Fitting a nanobody to a bacterial DUF4160 protein

The starting design is a nanobody of 123 residues, modelled against a DUF4160 domain-containing protein from bacteria. Every structure and binding effect described here is a computed prediction, and none is an experimental measurement.

Target sequence: MPTLLILFGLRFYFYTRDHEPIHIHVKSSDGEAKFEIEEDLRLVYNNGLKPKDVKLAESILEENKENFIKEWKRVFGE

Starting nanobody: QVQLQESGGGLVQPGGSLRLSCAASGDFSPNHYVGWYRQAPGHQRELVAVKLSKRTTFYTESVKGRFTISRDNARKMVYLQMNSLKPEDTAVYYCNADKPLFSPDSGEELEYWGQGTQVTVSS

Predicted starting complex, target first:
């Protein structure tokens, strides 16, 4: 599972080709969450990330959205 | 290749204020994300505040409304204004710079830390 970005104790990664649309997993020492990227960013689930880490992950994903999409396409050939 | 040096810590009474400064040198740029962490004896280092390369800021809940992170890119300075200080804010405060590195095969993180500055809030 490729790691895309590590910032502030959060690890952002793909879980192979989950399915359409693009899903980004975010892991910390407290747990993990899963986000979906389409037109908007959507939290799919949160299993243990603290509320501040969810908000921080959302901001990092929004600020870097084009880079996450670019890397998904590079890895999966879209 | 980034050096960070904190200053401005000290002893202050509850309710007081301090302003921490962090001087950056080397390859420090507006693209670095900046933050402040703190570590009290017997505790893990915890995030206090972070400022992304755009205008987004985050604070740990216990400091919201009391602390303000800011930066001056022209002077390569990062600041933490701490108001309404409480004894539980006593810790060593560390300046941090982190450059987002999209390197999916390596997972590499490029982070830099200062040496820390002690803040003590006592009655």
């Amino acid at each position: 599972m490729p790691t895309l970005l590590i910032l502030f104790g959060l690890r952002f990664y793909f879980y192979t080709r989950d399915h359409e649309p693009i899903h980004i997993h975010v892991k910390s020492s407290d747990g993990e969450a899963k986000f979906e990227i389409e037109e908007d960013l959507r939290l799919v689930y949160n299993n243990g990330l603290k509320p501040k880490d969810v908000k921080l992950a959302e901001s990092i994903l929004e600020e870097n959205k084009e880079n996450f999409i670019k890397e998904w396409k590079r890895v999966f050939g879209e | 290749q980034v050096q960070l040096q904190e200053s401005g810590g000290g002893l202050v009474q509850p309710g007081g204020s301090l302003r921490l400064s962090c001087a950056a040198s080397g390859d420090f740029s507006p693209n670095h994300y900046v933050g402040w962490y703190r570590q009290a004896p017997g505790h893990q280092r915890e995030l206090v505040a972070v400022k992304l390369s755009k205008r987004t800021t985050f604070y740990t809940e216990s400091v919201k409304g009391r602390f303000t992170i800011s930066r001056d890119n022209a002077r390569k300075m990062v600041y933490l204004q701490m108001n309404s200080l409480k004894p539980e804010d006593t810790a060593v405060y560390y300046c941090n710079a982190d450059k987002p590195l999209f390197s999916p095969d390596s997972g590499e993180e490029l982070e830099y830390w200062g040496q820390g500055t002690q803040v003590t809030v006592s009655s």

Residues are numbered sequentially along each chain, without an antibody numbering scheme. The nanobody covers two neighboring parts of the target: a greasy strand from L4 to L7, followed by the loop residue F8, and a helical surface that includes K55, L56, S59, I60, E63, N64, N67 and F68.

In the binder's CDR1, Y33 bridges the two, lying against target L7 and F8 and hydrogen bonding to E63 and N64. In CDR2, V50 touches target F8, while L52 sits among target F8, S59, I60 and E63. Binder S53 and the backbone of K54 both hydrogen bond to target E63, and binder F58 rests on target K55, L56 and S59. In CDR3, D98 and P100 meet target L7, and F102 nestles among target L4, L5, N64, N67 and F68. The binder's framework K64 lies near a like charge, target K55.

Each step is compared with the reference, the best design so far.

1. The binder changes from F to R at position 58, and predicted binding is weaker. The phenylalanine lies across target K55, L56 and S59. The variant cannot be placed reliably, so its contacts are unknown, but trading a flat ring for a positive charge beside target K55 is a plausible cost.

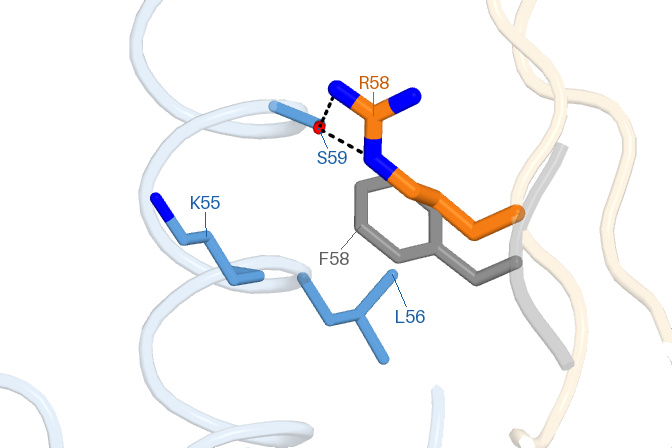
F to R at position 58 beside target K55, L56 and S59, with the old side chain gray, the new one orange and target residues blue. The close-ups each come from a single predicted structure, whose polar contacts are dashed; the discussion ignores those that don't recur across predictions.

2. L to E at position 52 comes with F to Y at position 58, and computed binding goes down. Both original residues press on the helical surface, with L52 also reaching target F8. No dependable pose emerges. A glutamate might be poorly suited to a greasy spot beside target E63, though the tyrosine could also contribute.

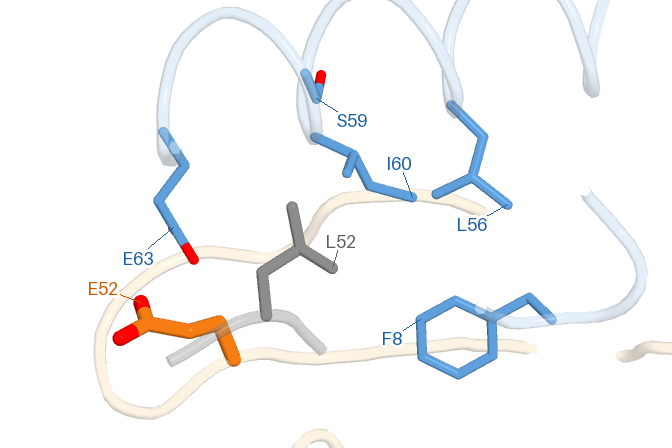
L to E at position 52, laid onto the reference pose, with target F8, L56, S59, I60 and E63.

3. This step combines S to N at position 53, S to Y at position 103 and P to Q at position 104. Predicted affinity is lower. S53 hydrogen bonds to target E63, whereas the other two only graze target T3 and L4. All three side chains grow, but the new placement is uncertain and the contacts do not identify a cause.

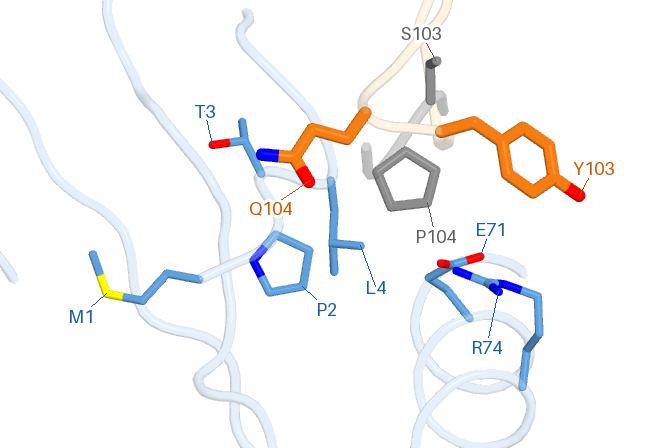
S to Y at position 103 and P to Q at position 104, near target T3, L4, E71 and R74.

4. Together, L to E at position 101, F to T at position 102 and P to I at position 104 are computed to be unfavorable. L101 and P104 merely brush the target, while F102 fits between its strand and helical surface. Losing that ring is the likeliest explanation, although the variant gives no trustworthy structure to check.

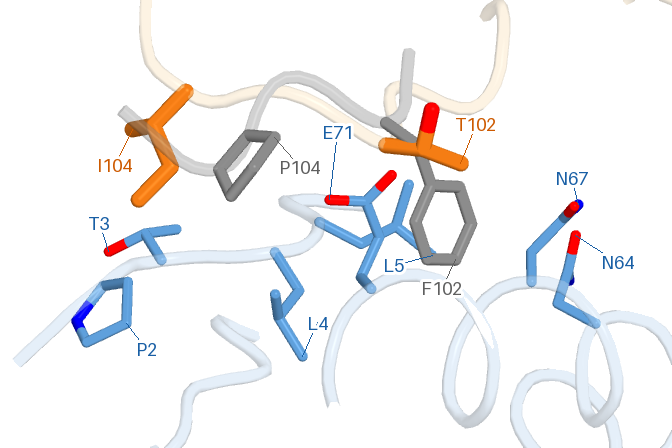
F to T at position 102 and P to I at position 104, laid onto the reference pose near target L4, L5, N64 and N67.

5. With F to H at position 102 alone, predicted binding is weaker. The variant's pose is unresolved. Histidine keeps a flat ring but is smaller and more polar, which suggests that target L4, L5 and F68 prefer the hydrophobic face of phenylalanine.

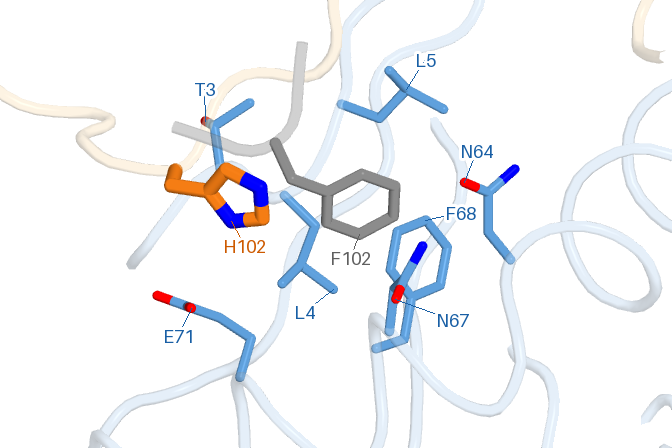
F to H at position 102 among target L4, L5, N64, N67 and F68.

6. Pairing F to L at position 102 with D to L at position 105 lowers predicted affinity. D105 has no consistent contact to lose, so suspicion falls on position 102, where leucine is greasy but lacks the broad ring. That remains an inference, with two replacements and no reliable pose.

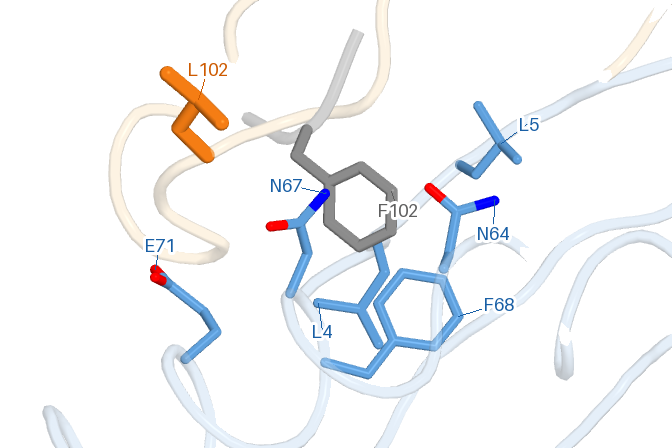
F to L at position 102 beside target L4, L5, N64, N67, F68 and E71.

7. V to Y at position 50 and D to H at position 105 leave computed binding about the same. Y50 keeps target F8 and also reaches L56, while position 105 still makes no steady contact. Binder Y37 gains contact with target F8 and binder T56 bonds to target E63, but binder Y33 loses its bond to E63 and binder F58 comes off target L56. Gains and losses may cancel, and neither replacement is kept.

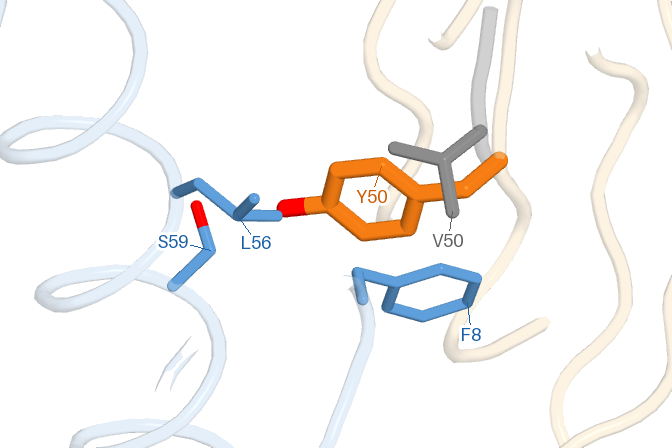
V to Y at position 50 with target F8, L56 and S59.

8. After S to A at position 53, predicted affinity is essentially unchanged. Alanine has no hydroxyl, yet it hydrogen bonds to target E63 through its backbone, so the serine side chain appears dispensable here. Binder P100 also shifts from target L7 to L5. The starting design remains the reference.

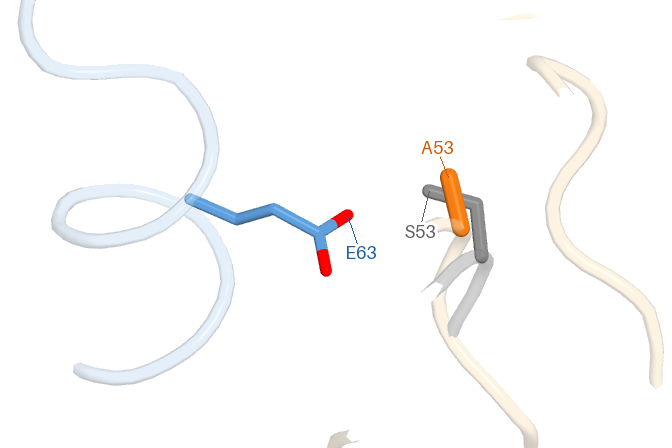
S to A at position 53 next to target E63.

9. This step makes L to Y at position 52, F to L at position 58 and F to N at position 102, and predicted binding is much weaker. Three well-packed hydrophobic side chains change size or polarity at once, and no convincing pose results. Packing is probably disturbed in several places, but their shares cannot be separated.

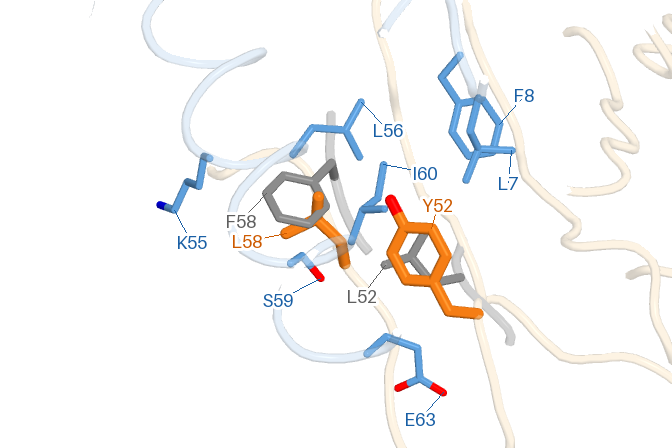
L to Y at position 52 and F to L at position 58, with target F8, K55, L56, S59, I60 and E63.

10. With Y to F at position 33, D to Y at position 98 and F to A at position 102, computed binding goes down. The new arrangement is unclear. Still, phenylalanine lacks the hydroxyl that Y33 can offer target E63 and N64, and alanine cannot fill the space of F102. Either loss could matter, as could the added bulk beside target L7 at position 98.

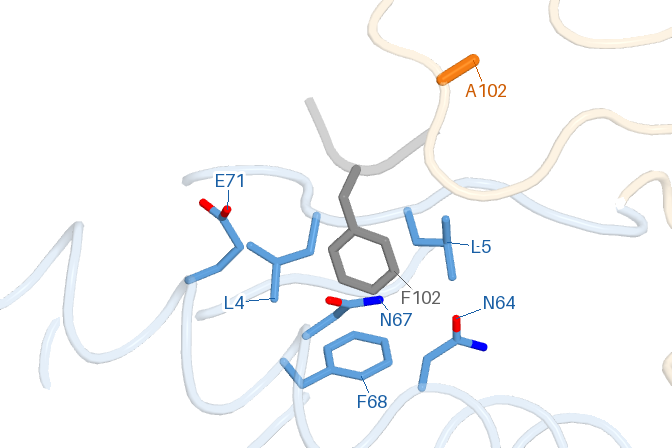
F to A at position 102, laid onto the reference pose among target L4, L5, N64, N67 and F68.

11. Y to W at position 33, F to Y at position 102 and P to M at position 104 are computed to be strongly unfavorable. P104 hardly meets the target, but Y33 and F102 each span its strand and helical surface. Both stay aromatic, yet the variant has no clear placement, hinting that exact ring size and polarity matter.

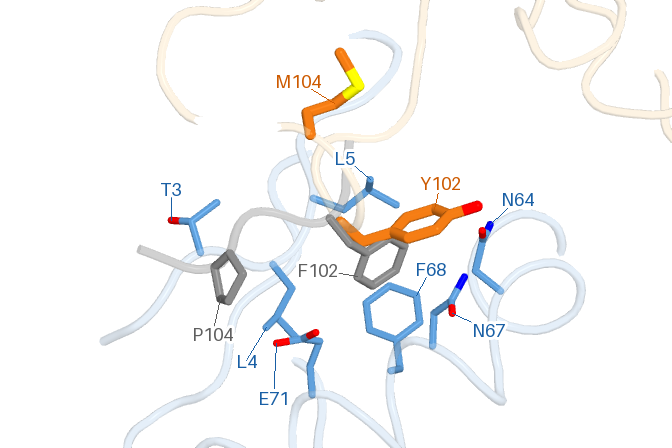
F to Y at position 102 and P to M at position 104, laid onto the reference pose near target T3, L4, L5 and F68.

12. The single replacement D to Q at position 98 makes predicted binding stronger. Aspartate touches target L7. Glutamine keeps that contact, extends to target F8 and hydrogen bonds to its backbone. A longer, neutral side chain that can donate a hydrogen bond seems to suit this greasy patch better than a short acid. This design becomes the reference.

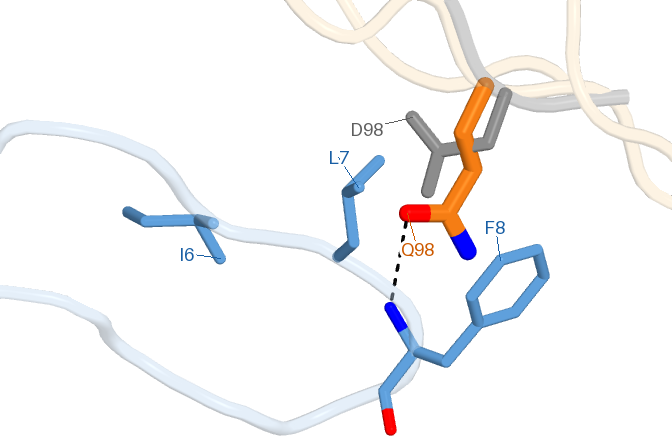
D to Q at position 98 beside target I6, L7 and F8.

13. N to D at position 96, F to D at position 102 and S to V at position 103 send computed binding sharply down. In the reference, N96 skims target F8, F102 now reaches target E71 too, and S103 hydrogen bonds to target E71 and the backbone of L4. The variant's contacts are uncertain, but an acid in place of the ring, near target leucines and E71, is a likely liability.

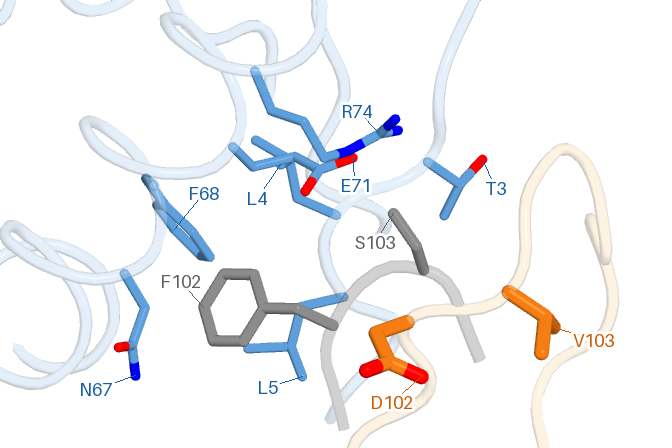
F to D at position 102 and S to V at position 103, with target L4, L5, F68 and E71.

14. F to H at position 58 joins S to N at position 103 and P to S at position 104, and predicted affinity is higher. H58 still lies on target K55, L56 and S59, and adds a hydrogen bond to S59. N103 gives up the serine's bonds and only grazes target L4, E71 and R74, while S104 has no lasting contact. The histidine's bond is an appealing explanation, though it is never tested alone. All three replacements enter the reference.

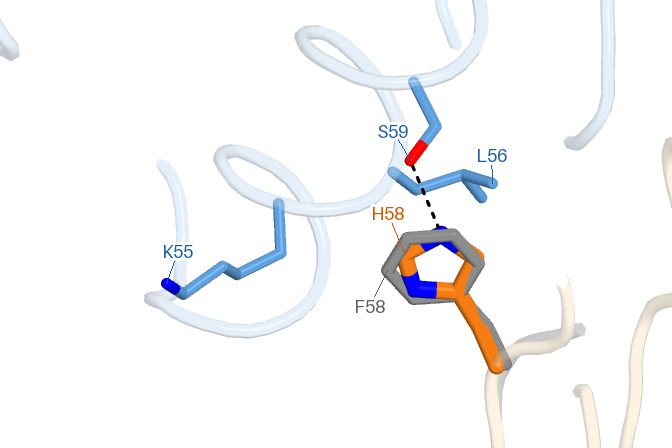
F to H at position 58 against target K55, L56 and S59.

15. With H to E at position 58, Q to F at position 98 and P to E at position 100, predicted binding is far weaker. These replacements remove the side chains that bond to target S59 and the F8 backbone, and put a charge where proline meets target L5. Any of them could hurt, and there is no credible pose to tell them apart.

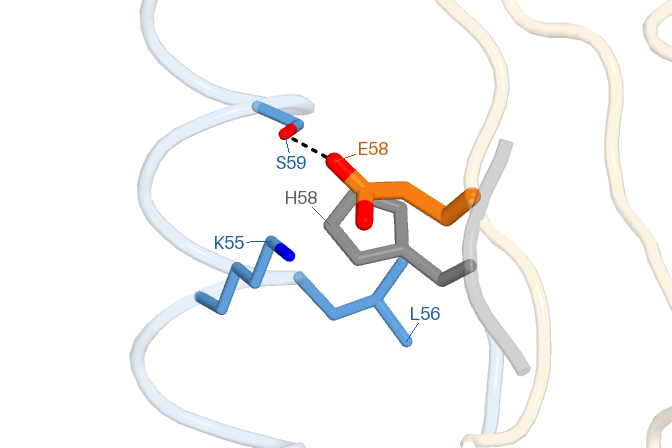
H to E at position 58 with target K55, L56 and S59.

16. P to R at position 100 and N to D at position 103 give much lower predicted affinity. Compact P100 rests on target L5, and N103 lies loosely near target E71. The variant cannot be positioned with confidence. A long, charged arginine may fit badly or alter the loop's shape, and aspartate may repel E71.

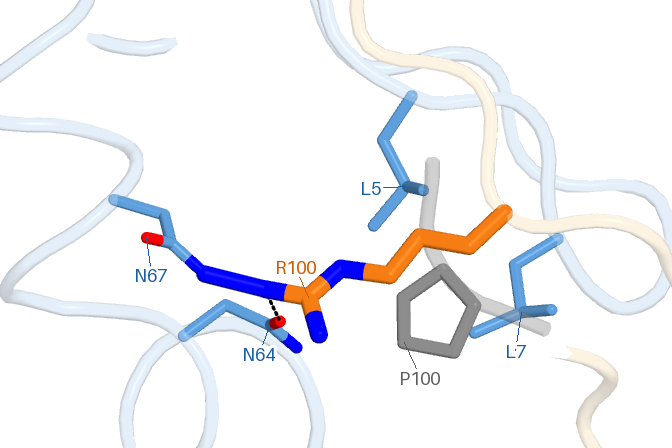
P to R at position 100 near target L5, L7, N64 and N67.

17. The pair Y to E at position 33 and F to L at position 102 is computed to be highly unfavorable. In the reference, Y33 covers target L7 and F8 and bonds to N64, while F102 sits between strand and helical surface. No reliable pose remains, plausibly because both bridging rings are gone and an acid arrives near target E63.

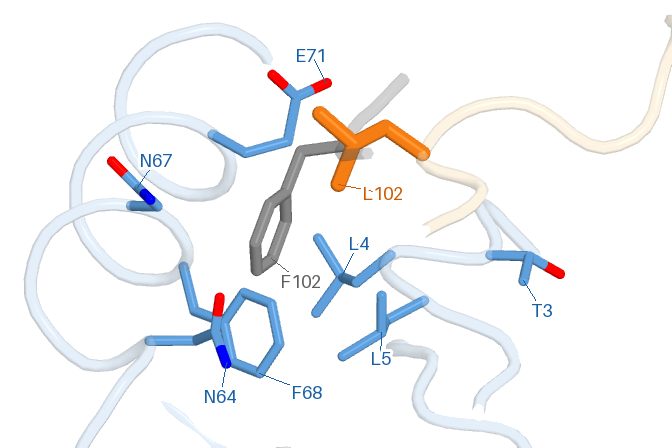
F to L at position 102 among target L4, L5, N64, N67, F68 and E71.

18. After Y to R at position 33, S to T at position 53 and P to V at position 100, computed binding drops steeply. S53 bonds to target E63 and P100 touches target L5. Losing the Y33 ring over target L7 and F8 looks the most disruptive change, but its effect is not isolated and the new contacts are unknown.

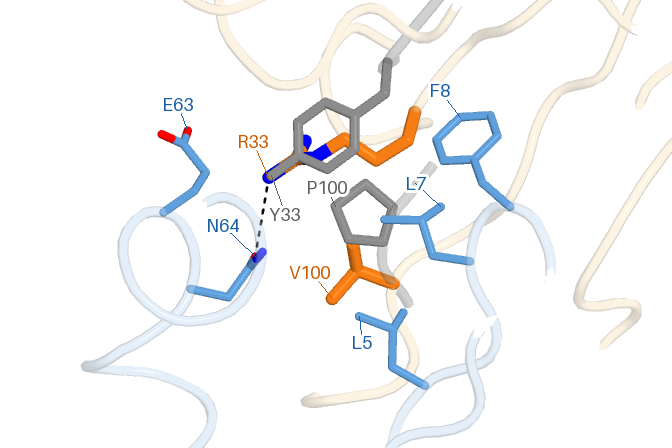
Y to R at position 33 and P to V at position 100, with target L5, L7, F8, E63 and N64.

19. K to S at position 54 comes with R to G at position 55, and computed binding goes up. Neither original residue holds a steady contact in the reference. S54 settles against target E63 and hydrogen bonds to it through both backbone and side chain, while G55 stays unengaged. Binder Y33 now leans on E63 too, and binder T56 loses a bond to it. The serine's fit may drive the gain, or glycine may help the loop turn. Both replacements are kept.

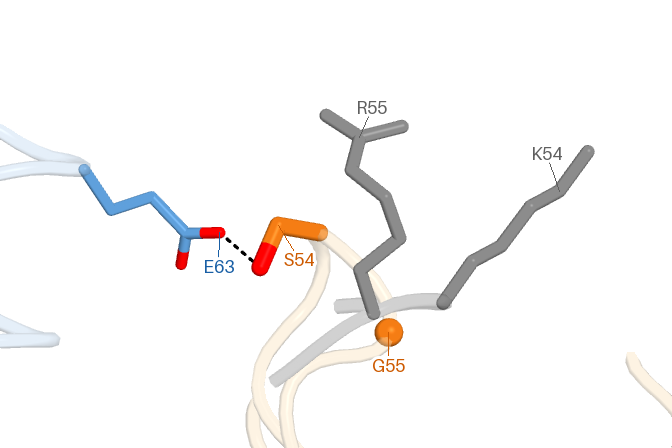
K to S at position 54 and R to G at position 55 near target E63, with the old binder laid onto the new pose.

The design from step 19 is the best overall. It differs from the start by carrying S54, G55, H58, Q98, N103 and S104. Its predicted binding is far stronger, although the modelled interface is only moderately confident.

Final nanobody: QVQLQESGGGLVQPGGSLRLSCAASGDFSPNHYVGWYRQAPGHQRELVAVKLSSGTTHYTESVKGRFTISRDNARKMVYLQMNSLKPEDTAVYYCNAQKPLFNSDSGEELEYWGQGTQVTVSS

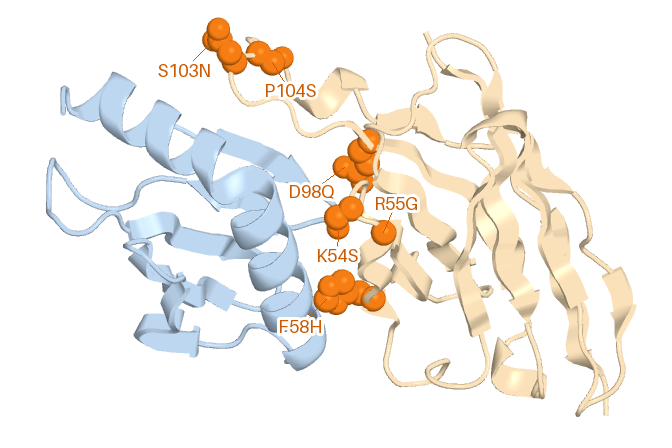
The whole final complex, with the target pale blue, the binder pale orange and side chains that differ from the start as orange spheres.

Against this target, the predictions favor hydrophobic cover for the strand and the adjoining F8. Binder Y33, Y37, L47, V50 and Q98 surround target F8, binder P100 rests on target L5, and binder L52 covers target S59 and I60. Position 102 favors phenylalanine: every variant that replaces it has weaker predicted binding, including histidine alone. Y33, L52 and P100 also look worth keeping, though they change only alongside other residues.

Around that core, the predictions favor uncharged side chains that can hydrogen bond. Glutamine at position 98 has the cleanest support, even though its bond to the target backbone is absent from the final model. Histidine at position 58, facing target S59, and serine at position 54, facing target E63, each belong to a favorable combination. Position 53 tolerates alanine, and extra bulk at position 50 brings no evident gain in the one pairing tried.

The predictions argue against removing or reshaping the bridging rings at binder positions 33 and 102, and against putting charged side chains at the packed positions 33, 52, 58, 100 and 102, although only at position 58 is such a charge tested alone.